Mutating a minibinder against a STAS domain-containing protein

The target is a STAS domain-containing protein from the Rhizobium/Agrobacterium group.

Target sequence: MDTPKQYYESINLPDVLSIRSASELYSKFIDEFDSNDTIVVSISESAEADLSFIQLIESARRQAKADGKTFKLSMPARGSVLKVLERAGFIESFDQEDENFWLHKEVKL

Starting binder sequence: SSEEELKEIDEEAEEEIADLVEELLEKLFEDDDEAEKLLRKILEVVKKSKLKDFLKDQLMQLVADFARINPRFEDVADEIIEKLEEQ

In silico complex, binder last:
Amino acid sequence: MDTPKQYYESINLPDVLSIRSASELYSKFIDEFDSNDTIVVSISESAEADLSFIQLIESARRQAKADGKTFKLSMPARGSVLKVLERAGFIESFDQEDENFWLHKEVKL
Amino acid sequence: SSEEELKEIDEEAEEEIADLVEELLEKLFEDDDEAEKLLRKILEVVKKSKLKDFLKDQLMQLVADFARINPRFEDVADEIIEKLEEQ
């Protein structure tokens, strides 16, 4: 099983994510949650993300919370991911947990 | 029965939905008229074809977000959601 240290897995996402691969990618997240306490997702700076990707990550966040697992991004949202969050109005609705997850904000105000 | 409803899942329609969504996501912020046309095509597919639960749930979330992003899409998004809920 896991070592004495908290075991985690870092998942590097491909540069282009589409709805075609969403089901397969989500299944990978669920399998990793079964084996690990923490899953860290790495999104390259050059990744081309769209709204379907944002929703996939949000679905994984909800499942991790339900399972008592930790799910996080290795870097704050940037590039295409940040643009989608801004254009689609997600930033305006973020609570503190959302700001921590997506933007790595830990400072009040 | 529920078993016959499951047998009505149309794999060709799922591929068509994937194609339309990919094109829609490219146009969403660039061309409102084309985005609406694509949403109408998605509606026509879901009227005649049952989708697997994962794609159905993902599509419902996507169109709700499209309507939130641009109120112009509210009517067609509502129609798509209603049709998917009927499946």

Nothing here has been measured at the bench: every structure and every effect on binding is a model's prediction.

Step 1. In the starting binder, our first parent sequence, Gln58 touches target Ile19, and Leu62 lies against target Leu51, Ser52 and Gln55. How does Gln58→Tyr + Leu62→Thr affect recognition of the target? Result: Predicted recognition suffers greatly, and the parent stays. The model cannot place this variant reliably, so there are no new contacts to read. Shortening Leu62 may remove nonpolar packing, but either mutation could be responsible.

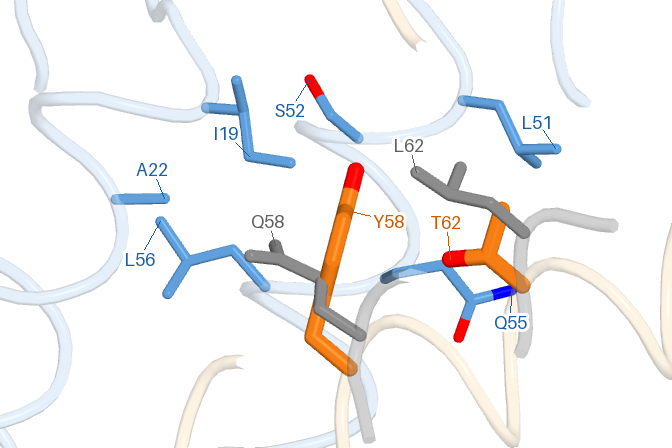
Gln58→Tyr + Leu62→Thr, with old side chains in gray, new ones in orange, and target residues, including Ile19, Leu51 and Gln55, in blue. Dashes in these pictures mark polar contacts in a single prediction; the text counts only contacts that most of the models share.

Step 2. Binder Phe54, on helix 3, rests against target Ala22, Ser23 and Tyr26. Phe54→Val: keep or toss? Result: Toss; predicted binding worsens. Valine reaches only target Ser23. Elsewhere, binder Glu22 loses its hydrogen bond to target Ser18, while binder Phe29 gains contact with target Ala88. Valine is probably too small to cover the helical surface that the ring spans.

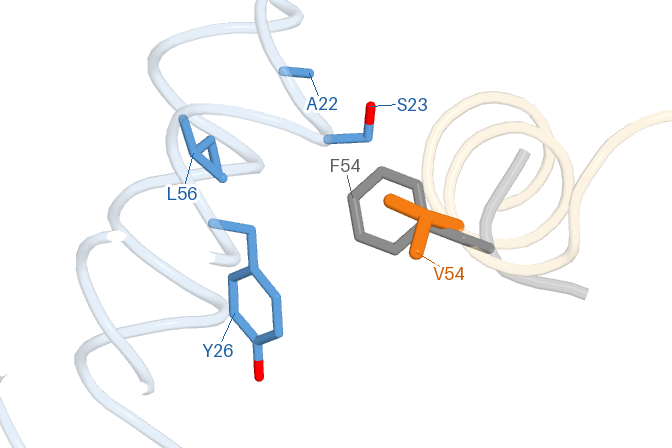
Phe54→Val beside target Ala22, Ser23, Tyr26 and Leu56.

Step 3. Binder Leu25, on helix 1, touches target Asp50 and Leu51, and binder Gln58, on helix 3, meets target Ile19. Does Leu25→Met + Gln58→Leu strengthen binding? Result: Yes, predicted binding is much stronger, and this becomes the parent sequence. Both positions keep their partners, while Met25 adds target Ser52 and Leu58 adds target Gln55. Leucine plausibly suits the nonpolar Ile19 better than an amide does, and methionine reaches farther, but their contributions cannot be separated.

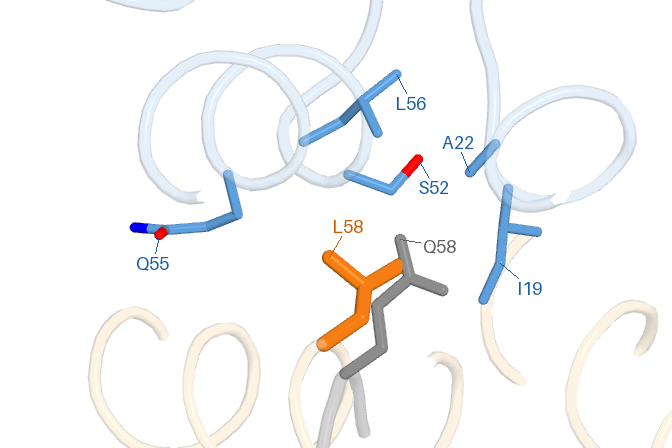
Gln58→Leu among target Ile19, Ala22, Ser52, Gln55 and Leu56.

Step 4. Binder Glu22, on helix 1, lies against target Arg20 and forms a salt bridge with it. Is Glu22→His expected to increase affinity? Result: No; a decrease is expected, so glutamate stays. His22 makes no lasting contact with the target. Histidine is shorter and mostly uncharged at neutral pH, so it presumably cannot replace the attraction between a carboxylate and arginine.

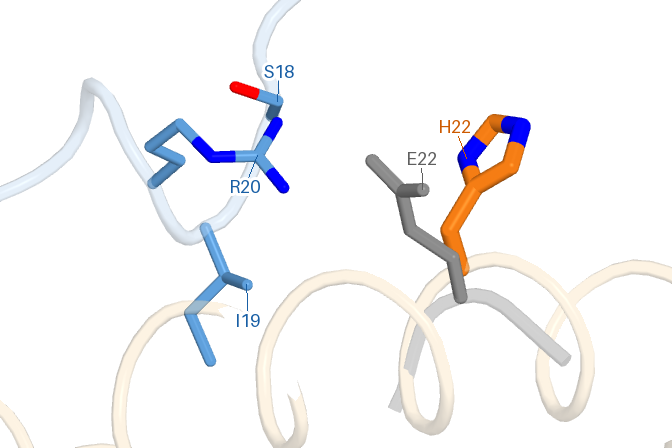
Glu22→His near target Ser18, Ile19 and Arg20.

Step 5. Binder Phe29, on helix 1, leans on target Arg87. Does Phe29→Leu bring about stronger binding than that of the parent sequence? Result: No, modelled binding weakens, and the mutation is dropped. Leu29 still touches Arg87, so the contacts alone do not explain the loss. A flat ring may lie along arginine better than a branched side chain can.

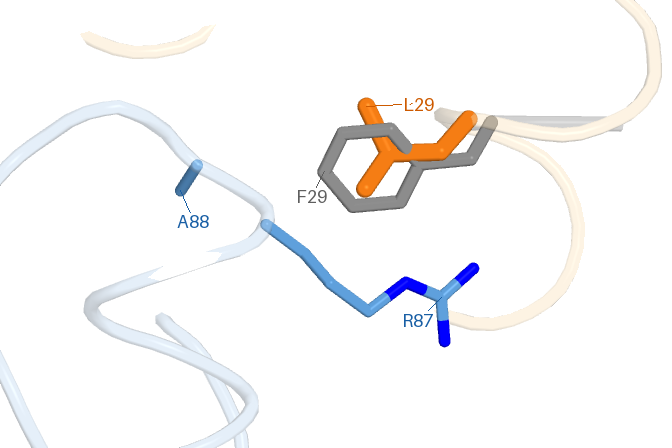
Phe29→Leu beside target Arg87 and Ala88.

Step 6. Binder Leu62, on helix 3, sits against target Leu51, Ser52 and Gln55. What does Leu62→Met do to recognition of the target? Result: Recognition is predicted to suffer, so leucine remains. Methionine meets the same residues, although binder Asp65 loses its packing against target Gln55. The cause is uncertain; perhaps the more flexible chain fills this space less snugly.

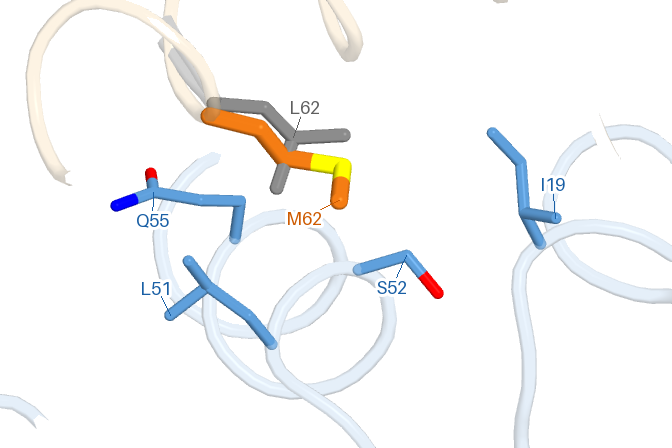
Leu62→Met with target Ile19, Leu51, Ser52 and Gln55.

Step 7. Phe29→Ser puts a small polar group where the binder's ring meets target Arg87. Keep or toss, binding-wise? Result: Toss; computed binding worsens. Ser29 has no stable partner on the target, and the salt bridge between binder Glu15 and target Arg20 also disappears. Serine is probably too short to reach Arg87.

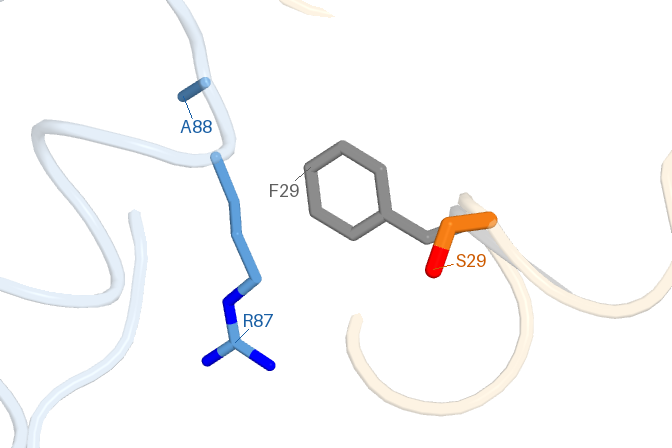
Phe29→Ser near target Arg87 and Ala88.

Step 8. Binder Phe29 touches target Arg87, while binder Asp65, on helix 3, touches target Leu51 and hydrogen-bonds to target Gln55. Does Phe29→Asp + Asp65→Tyr strengthen binding? Result: No, predicted binding gets much weaker, and neither mutation is kept. Asp29 fails to engage Arg87 despite its opposite charge. Tyr65 meets target Leu51 and Ala88 but gives up the hydrogen bond. Binder Met25 and Ile69 also lose target Asp50 and Ala88, respectively, so the damage may come from several places.

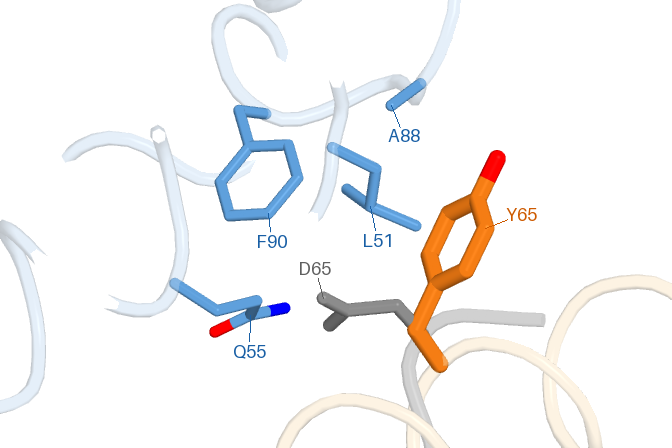
Asp65→Tyr among target Leu51, Gln55, Ala88 and Phe90.

Step 9. Binder Ile69, on helix 3, rests on target Ala88. Is Ile69→Phe expected to increase affinity? Result: No; a large decrease is expected, and isoleucine stays. Phe69 still touches Ala88, but binder Asp65, a helical turn away, loses its packing against target Leu51 and Gln55. The larger ring may act as a wedge that holds the neighbouring surfaces apart.

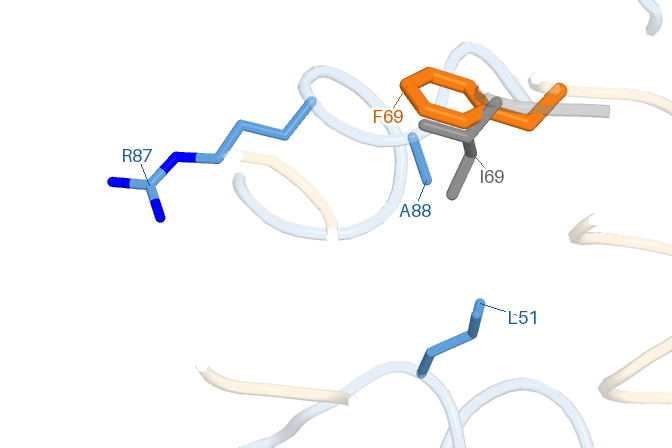
Ile69→Phe beside target Leu51, Arg87 and Ala88.

Step 10. Binder Glu22 pairs with target Arg20, and binder Asp65 contacts target Leu51 and hydrogen-bonds to target Gln55. Does Glu22→Phe + Asp65→Leu give stronger binding than the parent sequence has? Result: No, modelled binding weakens sharply, and the pair is discarded. No trustworthy arrangement of the complex emerges. Neither new side chain can form a salt bridge or hydrogen bond, which is a plausible cause.

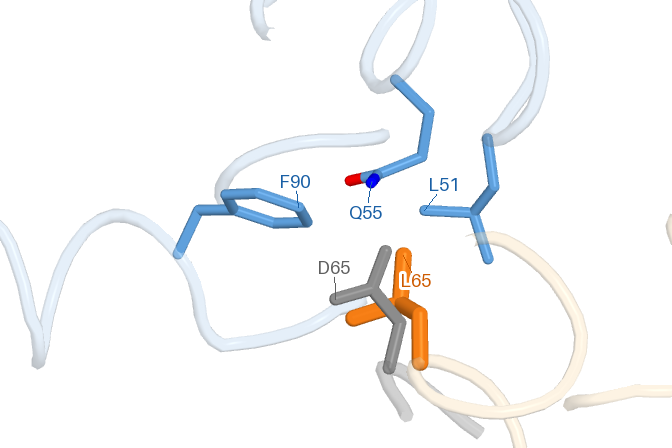
Asp65→Leu near target Leu51, Gln55 and Phe90.

Step 11. Phe29→Tyr adds a hydroxyl to the binder ring that lies against target Arg87. How does this affect recognition? Result: Predicted recognition improves, and Tyr29 joins the parent sequence. The ring still rests on Arg87 and now hydrogen-bonds to its backbone, although binder Met25 loses touch with target Asp50. Tyrosine seems to preserve the aromatic fit while offering an extra polar attachment.

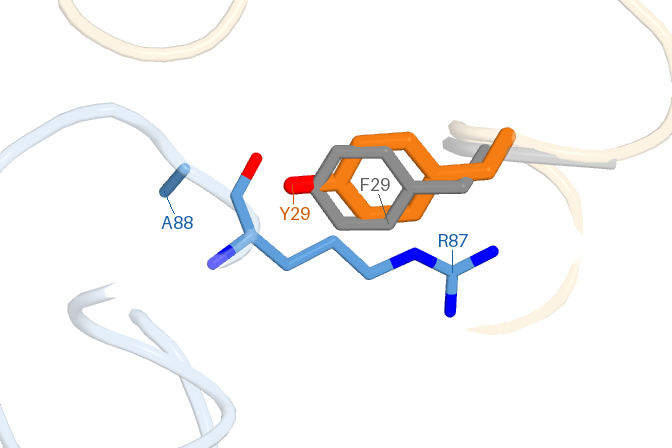
Phe29→Tyr beside target Arg87 and Ala88.

Step 12. Binder Met25 now touches target Leu51 and Ser52. Met25→His: keep or toss? Result: Either; predicted binding is about the same, so the parent retains methionine. His25 contacts target Asp50 and Leu51 and hydrogen-bonds to the latter's backbone, but leaves Ser52. The new bond may only repay the cost of stripping water from a polar ring.

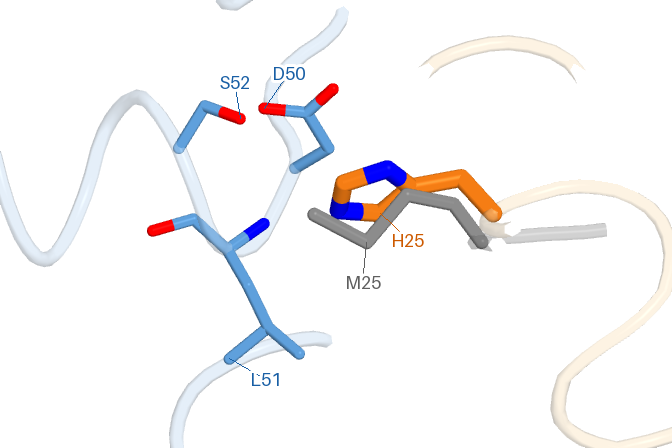
Met25→His with target Asp50, Leu51 and Ser52.

Step 13. Binder Phe54 now covers target Ala22, Ser23, Tyr26 and Leu56, and binder Leu58 touches target Ile19 and Gln55. Does Phe54→Thr + Leu58→Val strengthen binding? Result: No, computed binding gets far weaker, and the parent stands. Thr54 retains only target Ser23 and Tyr26, and Val58 trades its partners for target Ser52, which binder Met25 no longer touches. Shrinking these neighbours together probably leaves a largely nonpolar patch poorly filled.

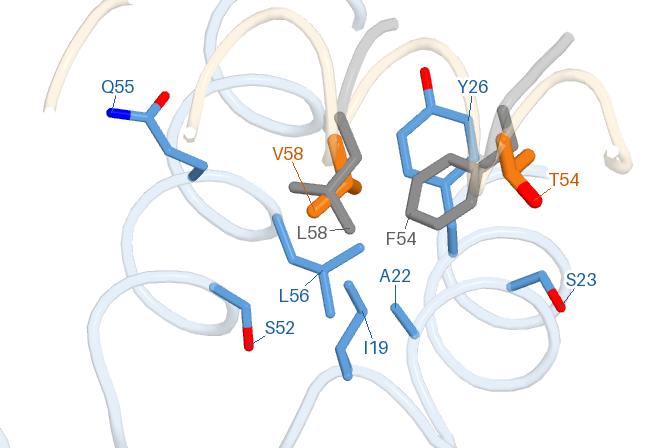
Phe54→Thr + Leu58→Val facing target residues including Ile19, Ser23, Tyr26 and Ser52.

Step 14. Binder Tyr29 lies along target Arg87 and hydrogen-bonds to its backbone. Is Tyr29→Met expected to increase affinity? Result: No; a decrease is expected, so tyrosine stays. Met29 keeps the contact but not the bond, while binder Met25 regains target Asp50. Together with the leucine variant, this suggests that touching Arg87 is worth more when an aromatic ring does it.

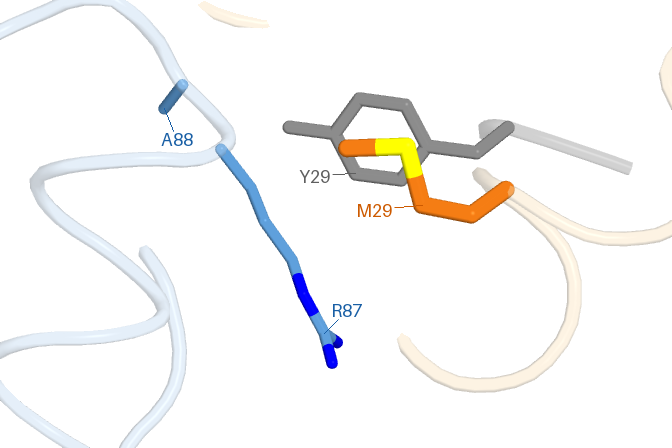
Tyr29→Met near target Arg87 and Ala88.

Step 15. Binder Glu30, on helix 1, forms a salt bridge with target Arg87, and binder Leu62 sits against target Leu51 and Ser52. Does Glu30→Trp + Leu62→Gln bring about stronger binding than the parent's? Result: No, predicted binding weakens greatly, and both mutations are dropped. The binder's placement is too uncertain to show contacts. Losing a charge pair and putting an amide against a nonpolar surface could each contribute.

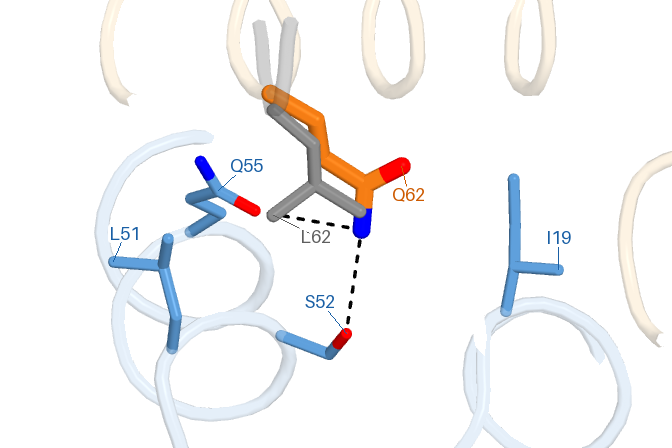
Leu62→Gln among target Ile19, Leu51, Ser52 and Gln55.

Step 16. Binder Leu58 meets target Ile19 and Gln55, and binder Phe66, also on helix 3, meets target Leu51. What is the effect of Leu58→Thr + Phe66→Trp on recognition? Result: Modelled recognition suffers badly, so the parent is unchanged. Thr58 makes no persistent contact and Trp66 only grazes Leu51, though binder Met25 regains target Asp50. Threonine may be too short and tryptophan awkwardly shaped, but their effects are not separated.

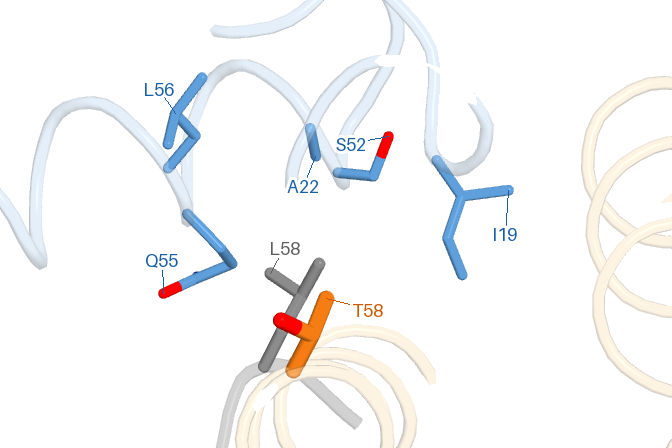
Leu58→Thr with target Ile19, Ala22, Ser52, Gln55 and Leu56.

Step 17. Binder Ala18, on helix 1, touches target Arg20, and binder Leu55, on helix 3, touches target Ile19. Ala18→Asn + Leu55→Val: keep or toss? Result: Either; predicted binding is essentially unaffected, and the parent is retained. Asn18 reaches both Ile19 and Arg20, while Val55 falls out of contact and binder Met25 picks up target Asp50. A gain on one side of target Ile19 may offset a loss on the other.

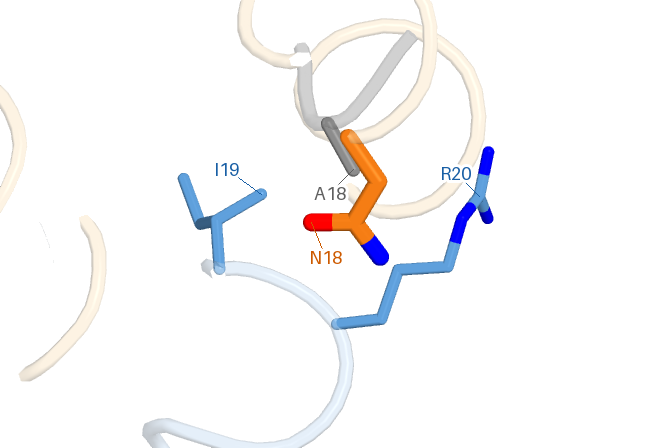
Ala18→Asn beside target Ile19 and Arg20.

Step 18. Binder Ala18 touches target Arg20, whereas binder Glu74, on helix 4, has no regular contact with the target. Does Ala18→Ile + Glu74→Lys strengthen binding? Result: Yes, it strengthens predicted binding, and both mutations are kept. Ile18 lies against target Ile19 and Arg20, Lys74 stays off the interface, and binder Met25 regains target Asp50. Added nonpolar packing at position 18 is a plausible reason, but neither mutation is tested alone, and the charge reversal may also matter.

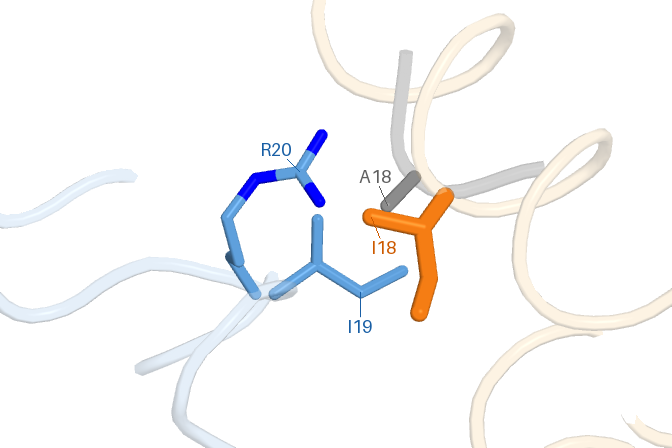
Ala18→Ile beside target Ile19 and Arg20.

The best design overall carries Ala18→Ile + Leu25→Met + Phe29→Tyr + Gln58→Leu + Glu74→Lys. It is predicted to bind far better than the starting binder, and its interface is modelled with confidence.

Final binder sequence: SSEEELKEIDEEAEEEIIDLVEELMEKLYEDDDEAEKLLRKILEVVKKSKLKDFLKDLLMQLVADFARINPRFKDVADEIIEKLEEQ

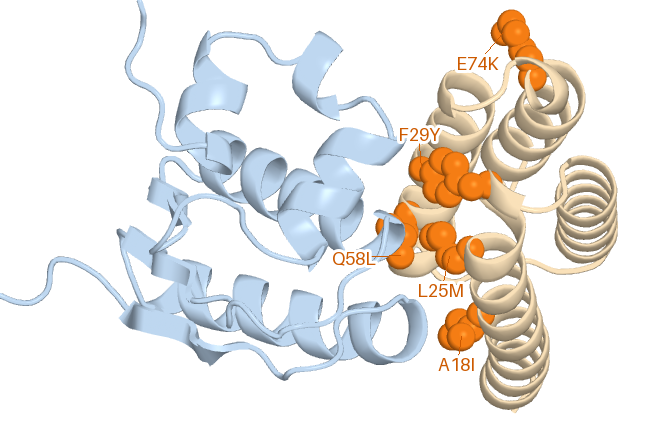
The whole final complex, with the target in pale blue, the binder in pale orange, and side chains that differ from the start as orange spheres.

What does this target want from a binder? The predictions favor well-fitted nonpolar side chains from helices 1 and 3. Binder Ile18, Val21, Leu55 and Leu58 gather around target Ile19, while binder Met25, Leu62 and Phe66 cover target Leu51; histidine does about as well at position 25. Aromatic rings are favored at binder position 54, across target Ala22, Ser23, Tyr26 and Leu56, and at position 29, against target Arg87. Tyrosine is the best residue tried at 29, although its backbone hydrogen bond is absent from the final model.

Around this core, the predictions favor keeping the polar partners: binder Glu15, Asp19 and Glu22 for target Arg20, binder Glu30 for target Arg87, binder Asp65 for target Gln55, and binder Arg68 for the backbone of target Ala88.

In the binder, they argue against losing the ring at 29 or 54, removing the acid at 22, exchanging Leu62 even for methionine, and enlarging Ile69 to phenylalanine. Short side chains at 58, polar ones at 62, leucine or tyrosine at 65, and tryptophan at 30 or 66 also look unfavorable, though that evidence comes only from paired mutations.